Client: The target is a predicted thioesterase from Streptococcus henryi, possibly one domain of it: MSIFIKHYHTNLEHSAQAMGSGTLQVLSTPSLVAFMENATLSAIEDKISNQETSVGTRMEINHLAASKIGNTIKVVVTEISNNGRQFLFTIEAYDDNKLIGTAKHTRVKVDIDRFLAKVN
The starting design is a nanobody: QVQLQESGGGLVQAGGSLRLSCAASGGKARNYAIGWFRQAPGKEREFVAASSRGGGSTYYADSVRGRFTISRDNAKNTVYLEMNSLKPEDTAVYYCAAMDTIGKPSSPARGYDFWGQGTQVTVSS

Folding the sequences together gives this model.
Amino acid sequence: MSIFIKHYHTNLEHSAQAMGSGTLQVLSTPSLVAFMENATLSAIEDKISNQETSVGTRMEINHLAASKIGNTIKVVVTEISNNGRQFLFTIEAYDDNKLIGTAKHTRVKVDIDRFLAKVN
Amino acid sequence: QVQLQESGGGLVQAGGSLRLSCAASGGKARNYAIGWFRQAPGKEREFVAASSRGGGSTYYADSVRGRFTISRDNAKNTVYLEMNSLKPEDTAVYYCAAMDTIGKPSSPARGYDFWGQGTQVTVSS
């Protein structure tokens, strides 16, 4: 069962070599995490006002298989639960129908100005 | 899925100014890197300027640096390109585009996913 799907084409800047997270020109784990996080940001876009955004607080990922640079990664959000300002996500990622990753992710809805004031 | 519409093009004399608008609907512009591209007749679309997701960083082609400014108005869900000191070689159809993938905003056109229909800018000598 899927709630939200988004596709991500890959290029050399997404490689482990380019990211510095590994030595090979294959899809890096950090890039896969970024795709998954972006998909969850997009999945709740309609629940966030212009003065708000969501910020990630936890990401648990299994990167199960390598992917060739140039491939398109399908990210599937299979479950979203909402408790107050907190959103919990279950995520799967696929390379040409092969499961390459799974994740659990938490985001928190924040007021942009208040959040930035605490950081600065 | 985000949809983009450009406006503000027209005819202007060299040395003049124009402000282009890129209005977004069906999605929030702040969630995308937004780029401006231009295409003169017989040429490929070339990168002009871009604003990162959230608006924290801006990028410019060398040919427009110091003359063009990209900015955002999140309340209006709109991205602007302010073009000053215009030259005849700036004549082109200008397109705004949104990057739905993760990548550098200064990427070539193939790195962008959603495109407006374009607005003509003509700079006369």
No measured affinities support anything said here about binding; the structures and the outcomes are all computed predictions.

Client: Counting residues straight along each chain, what if Arg53 in the second CDR loop goes to Ile and Asp100 in the third goes to Tyr?

Consultant: The design ranks worse than the starting nanobody, which stays the best design so far. Arg53 only grazes the target's Asn38, but Asp100 forms a salt bridge with the target's Lys6, packs against it and adds a backbone hydrogen bond. The variant has no reliable predicted placement, so its new contacts can't be read. Tyr carries no charge to offer Lys6, which may be part of the cost, though the two changes aren't separated.

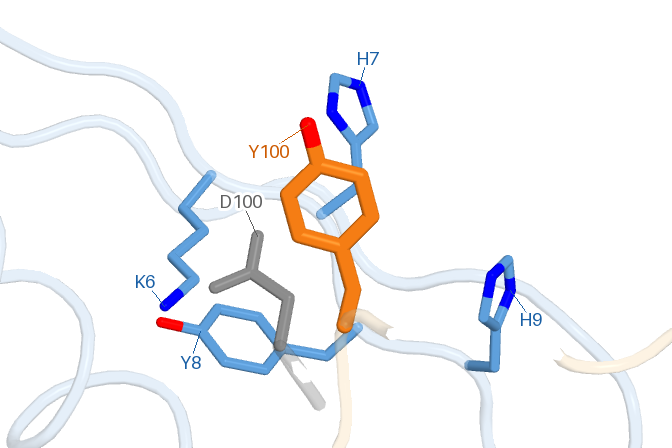
Asp100 to Tyr near the target's Lys6, His7, Tyr8 and His9, with the old side chain in gray, the new one in orange and the target in blue. The close-ups each come from a single predicted structure, whose polar contacts are dashed; the discussion ignores those that don't recur across predictions.

Client: And Asp113 to Leu, late in the third CDR loop?

Consultant: That change alone is predicted to diminish binding by a wide margin, so it is dropped. Asp113 has no steady contact with the target, and the variant's pose is too uncertain to interpret. The contacts don't explain the loss. An acidic residue replaced by a greasy one might disturb the loop itself, but that is a guess.

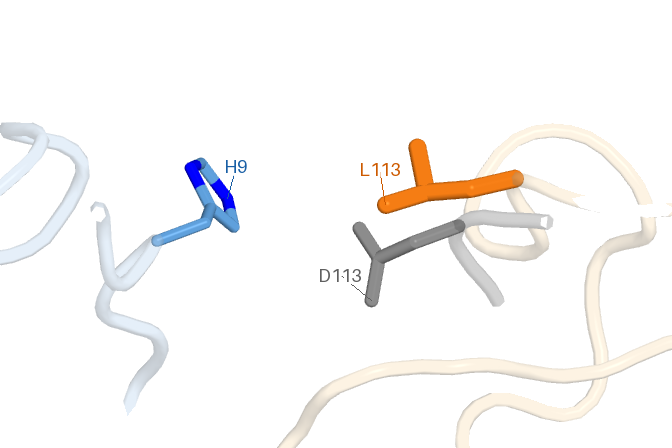
Asp113 to Leu, with the target's His9.

Client: What about three together: Arg30 to Tyr in the first CDR loop, Arg53 to Asn, and Lys104 to Tyr in the third?

Consultant: This design is a poorer predicted binder, and the best design so far is unchanged. The Arg30 side chain hydrogen-bonds to the target's backbone at Ser49, Asn50 and Glu52 and lies against Asn50 and Ile112. Lys104 packs on the target's Glu13 and hydrogen-bonds to it through its own backbone. No trustworthy pose shows what replaces these. Tyr has less hydrogen-bonding capacity than Arg, a possible reason, but the trio can't be untangled.

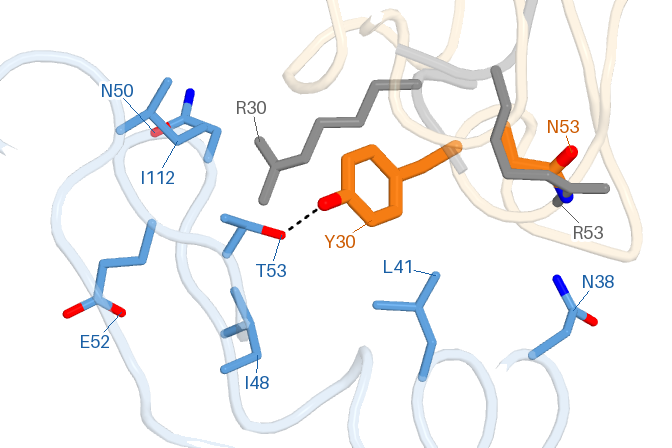
Arg30 to Tyr and Arg53 to Asn, with target residues including Asn38, Asn50, Glu52 and Ile112.

Client: Now Ile102 to Val, in the third CDR loop?

Consultant: It ranks better and becomes the best design so far, so Val102 is carried forward. Ile102 sits against the target's Tyr8, Ala34, Phe35 and Asn38, with a backbone hydrogen bond to His14, and Val102 keeps every one of those contacts. The list therefore doesn't account for the gain; the slightly smaller side chain may simply fit more comfortably.

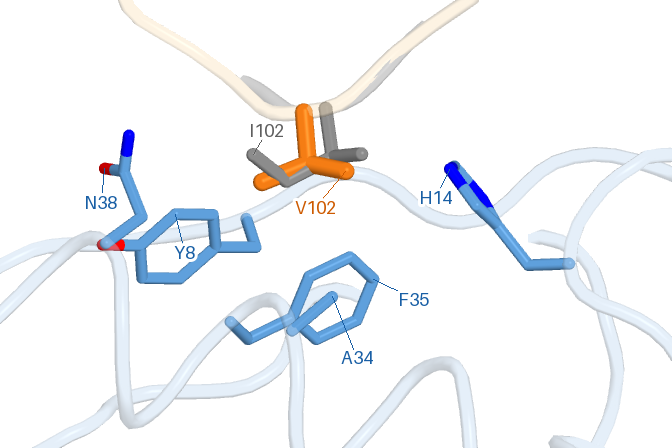
Ile102 to Val among the target's Tyr8, His14, Ala34, Phe35 and Asn38.

Client: Suppose Val102 goes to Leu, with Lys104 to Tyr alongside?

Consultant: Binding is predicted to diminish greatly, and Val102 and Lys104 both stay. The starting contacts are Val102's with the hydrophobic patch and His14, and Lys104's with the target's Glu13; the variant has no dependable pose to compare. Leu is bulkier than Val and may fit less well, but the Lys104 change could equally be responsible.

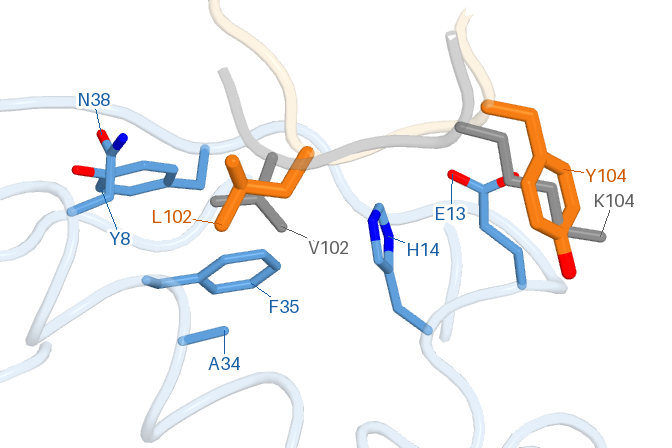
Val102 to Leu and Lys104 to Tyr, with target residues including Tyr8, Glu13, Phe35 and Asn38.

Client: Next, Arg30 to His, together with Met99 to Ser in the third CDR loop?

Consultant: This pair ranks far better, and both changes are carried forward. Arg30 hydrogen-bonds to the target's backbone at Asn50 and Glu52 and packs on Ile112; His30 keeps only the Ile112 packing. Residue 99 has no steady target contact either way. Elsewhere, the binder's Lys28 swaps a side-chain hydrogen bond to the backbone of Ile48 for one to Glu52, Asn31 now packs on the target's Leu41, and Asp100 loses its backbone hydrogen bond to Lys6. These gains and losses don't explain so large a step. The compact ring of His may suit Ile112, but the pair shares the credit.

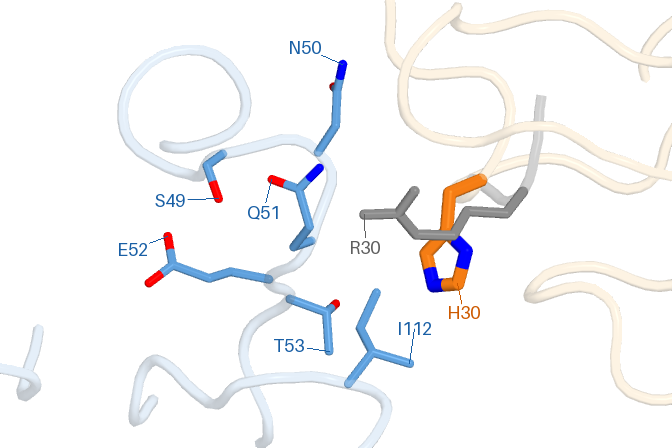
Arg30 to His, with target residues including Asn50, Glu52 and Ile112.

Client: And Gly103 to Asp by itself, also in the third CDR loop?

Consultant: It ranks worse, so Gly103 remains. Gly103 makes a backbone hydrogen bond to the target's Ser31. Asp103 instead ends up close to the target's Glu13, and repulsion between the two negative charges probably hurts.

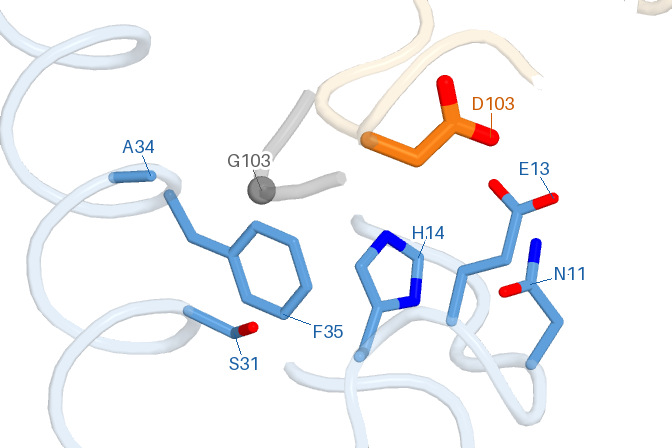
Gly103 to Asp, with target residues including Glu13, His14 and Ser31.

Client: What if Gly103 to Asp is combined with Ala29 to Ser in the first CDR loop and Pro108 to Glu in the third?

Consultant: In this company the design is a better predicted binder, and all three changes are carried forward. Asp103 now hydrogen-bonds to the target's His14, a partner better suited to an acid than Glu13. Residues 29 and 108 touch nothing steadily before or after. Lys28 shifts too: its side chain packs on the target's Ile48 and Ser49 and hydrogen-bonds to the backbone of Ile48, giving up such bonds at Ser49 and Glu52, while Val102 loses its backbone hydrogen bond to His14. Since Asp103 alone fared worse, the gain belongs to the combination.

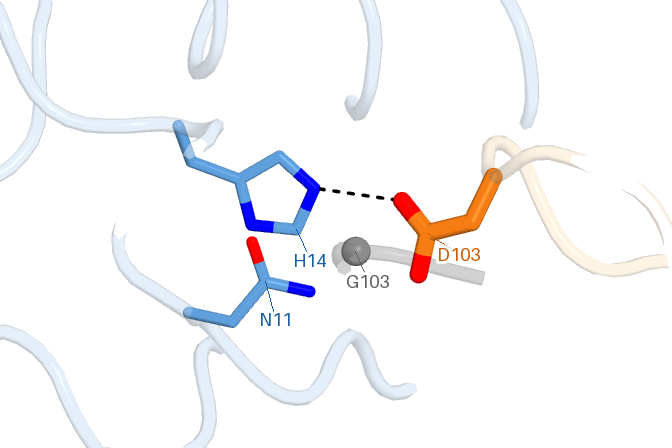
Gly103 to Asp near the target's Asn11 and His14, with the old binder laid onto the new pose.

Client: Does Arg110 to Lys, further along the third CDR loop, matter?

Consultant: Hardly: predicted binding is about level, and the change isn't kept. Neither side chain has a steady target contact, and both are positively charged, so little difference is expected.

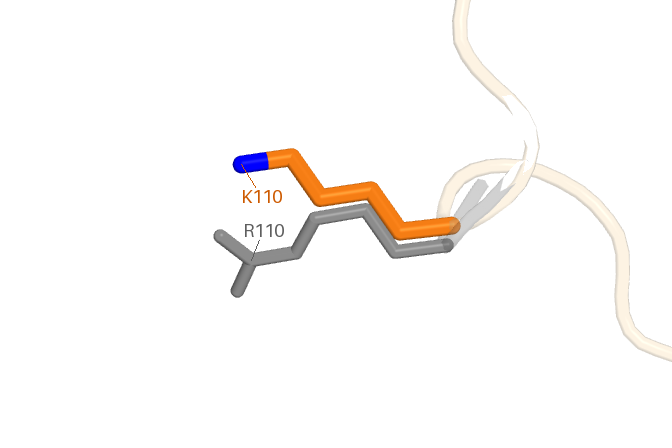
Arg110 to Lys, with no target residue close enough to be drawn.

Client: How about Asn31 to Asp in the first CDR loop with Asp100 to Gly in the third?

Consultant: This is a far poorer predicted binder, and the best design so far stands. Asn31 packs on the target's Leu41 and hydrogen-bonds to Glu45, while Asp100 has its salt bridge with Lys6. The variant's pose is unreliable. On charge alone, the pair puts an acid near Glu45 and removes one from Lys6, both plausibly harmful, though neither is tested singly.

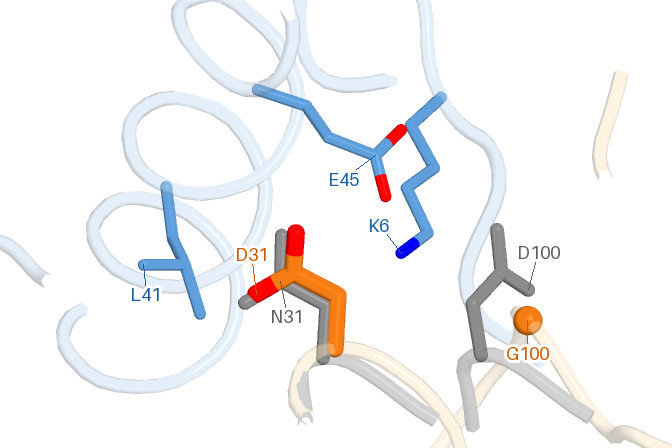
Asn31 to Asp and Asp100 to Gly near the target's Lys6, Leu41 and Glu45, with the variant laid onto the earlier design's pose.

Client: And His30 to Tyr with Val102 to Ala?

Consultant: The design ranks far worse, so both residues stay. His30 packs on the target's Asn50 and Ile112, and its side chain hydrogen-bonds to the backbone of Glu52. Val102 covers Tyr8, Phe35 and Asn38. With no confident model of the variant, the likeliest inference is that Ala is too small to fill Val's place, but Tyr30 may share the blame.

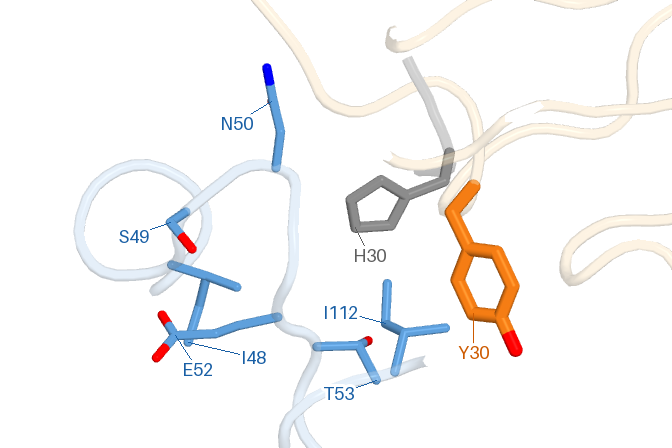
His30 to Tyr, with target residues including Asn50, Glu52 and Ile112.

Client: Could His30 return to Arg, with Gly27 to Tyr in the first CDR loop?

Consultant: That too is predicted to diminish binding severely, and neither change is kept. Gly27 just brushes the target's Glu45, and His30 has the contacts already described; the variant's own can't be trusted. Arg30 was workable in earlier designs, so a bulky Tyr at a tight spot is a reasonable suspect, not a proven one.

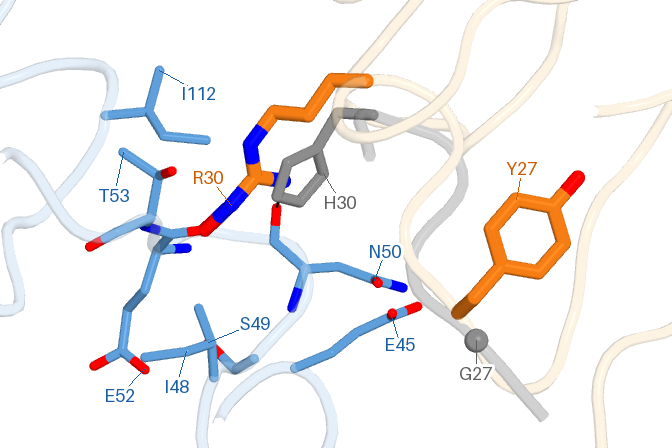
His30 to Arg and Gly27 to Tyr, with target residues including Glu45, Asn50, Glu52 and Ile112.

Client: What of Tyr32 to Leu in the first CDR loop, with Asp100 to Glu and Ser106 to Tyr in the third?

Consultant: It ranks far worse, and the best design so far is untouched. Tyr32 packs on the target's Glu45 and hydrogen-bonds to it; Asp100 pairs with Lys6; Ser106 has no steady contact. No reliable pose emerges for the variant. Leu cannot make Tyr32's side-chain hydrogen bond, a likely loss, but three changes at once leave the cause open.

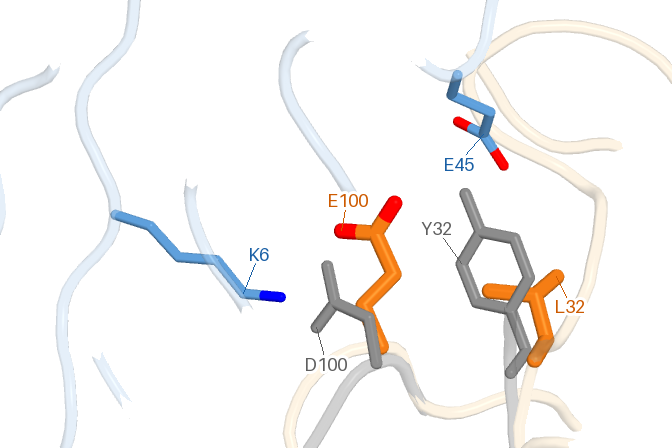
Tyr32 to Leu and Asp100 to Glu near the target's Glu45 and Lys6, with the variant laid onto the earlier design's pose.

Client: And Gly27 to Asp on its own?

Consultant: Even alone, it makes a far poorer predicted binder, so Gly27 stays. Gly27 contributes only a glancing contact with the target's Glu45, and the variant's placement is unclear. An added negative charge beside Glu45 would be expected to repel it.

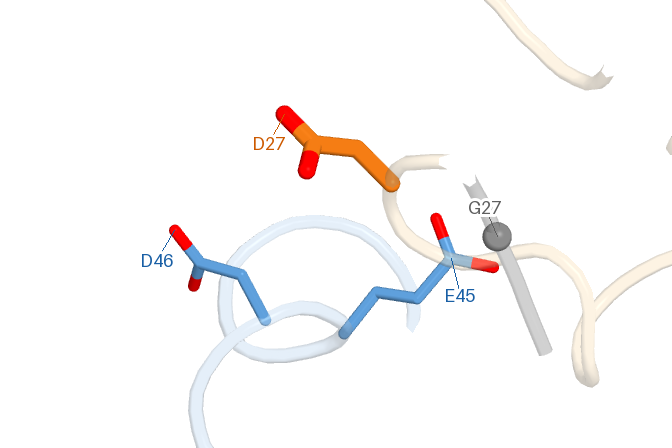
Gly27 to Asp near the target's Glu45 and Asp46, with the variant laid onto the earlier design's pose.

Client: Finally, Tyr32 to Met with Asp103 to Ser?

Consultant: Predicted binding falls sharply, and neither change is kept. Tyr32 has its hydrogen bond and packing with the target's Glu45, and Asp103 its hydrogen bond with His14; the variant gives no dependable contacts. Met lacks the hydroxyl that Tyr can offer Glu45, which may matter, but the Asp103 change isn't separated from it.

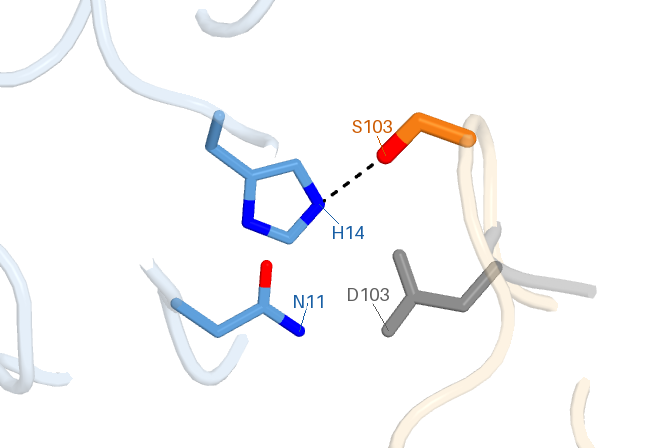
Asp103 to Ser near the target's Asn11 and His14.

Client: So which design comes out best?

Consultant: The one with Ala29 to Ser, Arg30 to His, Met99 to Ser, Ile102 to Val, Gly103 to Asp and Pro108 to Glu. It ranks far better than the starting nanobody, with a confident predicted interface: QVQLQESGGGLVQAGGSLRLSCAASGGKSHNYAIGWFRQAPGKEREFVAASSRGGGSTYYADSVRGRFTISRDNAKNTVYLEMNSLKPEDTAVYYCAASDTVDKPSSEARGYDFWGQGTQVTVSS

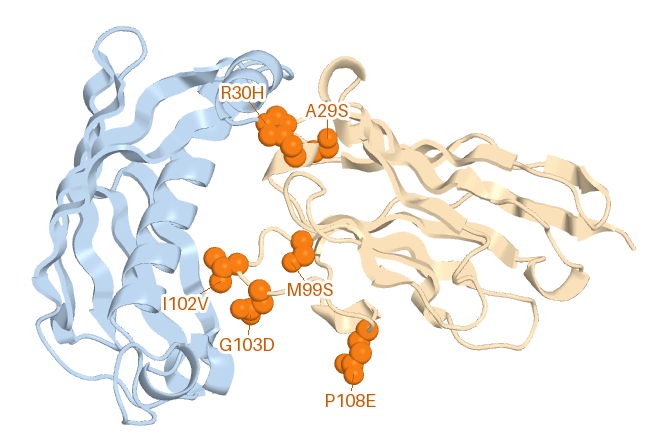
The whole final complex, with the target in pale blue, the binder in pale orange and the side chains that differ from the start as orange spheres.

Client: What does this target want from a binder?

Consultant: The predictions favor two contact regions. In the first CDR loop, Lys28 reaches the target's Glu45 and the stretch from Ile48 to Asn50, a compact His30 meets Asn50, Glu52 and Ile112, and polar Asn31 and Tyr32 hydrogen-bond to Glu45. In the third, an acid at 100 answers Lys6, and Asp is the safest choice, since Tyr, Gly and Glu appear only in poorer combinations. Position 102 wants a mid-sized hydrophobic side chain: Val beats Ile directly, while Leu and Ala fare badly in company. Asp103 can serve His14, but only in the right context, as it ranks worse alone.

What to avoid is extra negative charge near Glu45 or Glu13, and anything but Gly at 27, where Asp fails alone and Tyr fails alongside another change. Asp113 is also best left as it is, although its contacts don't say why. Position 110 tolerates Arg or Lys.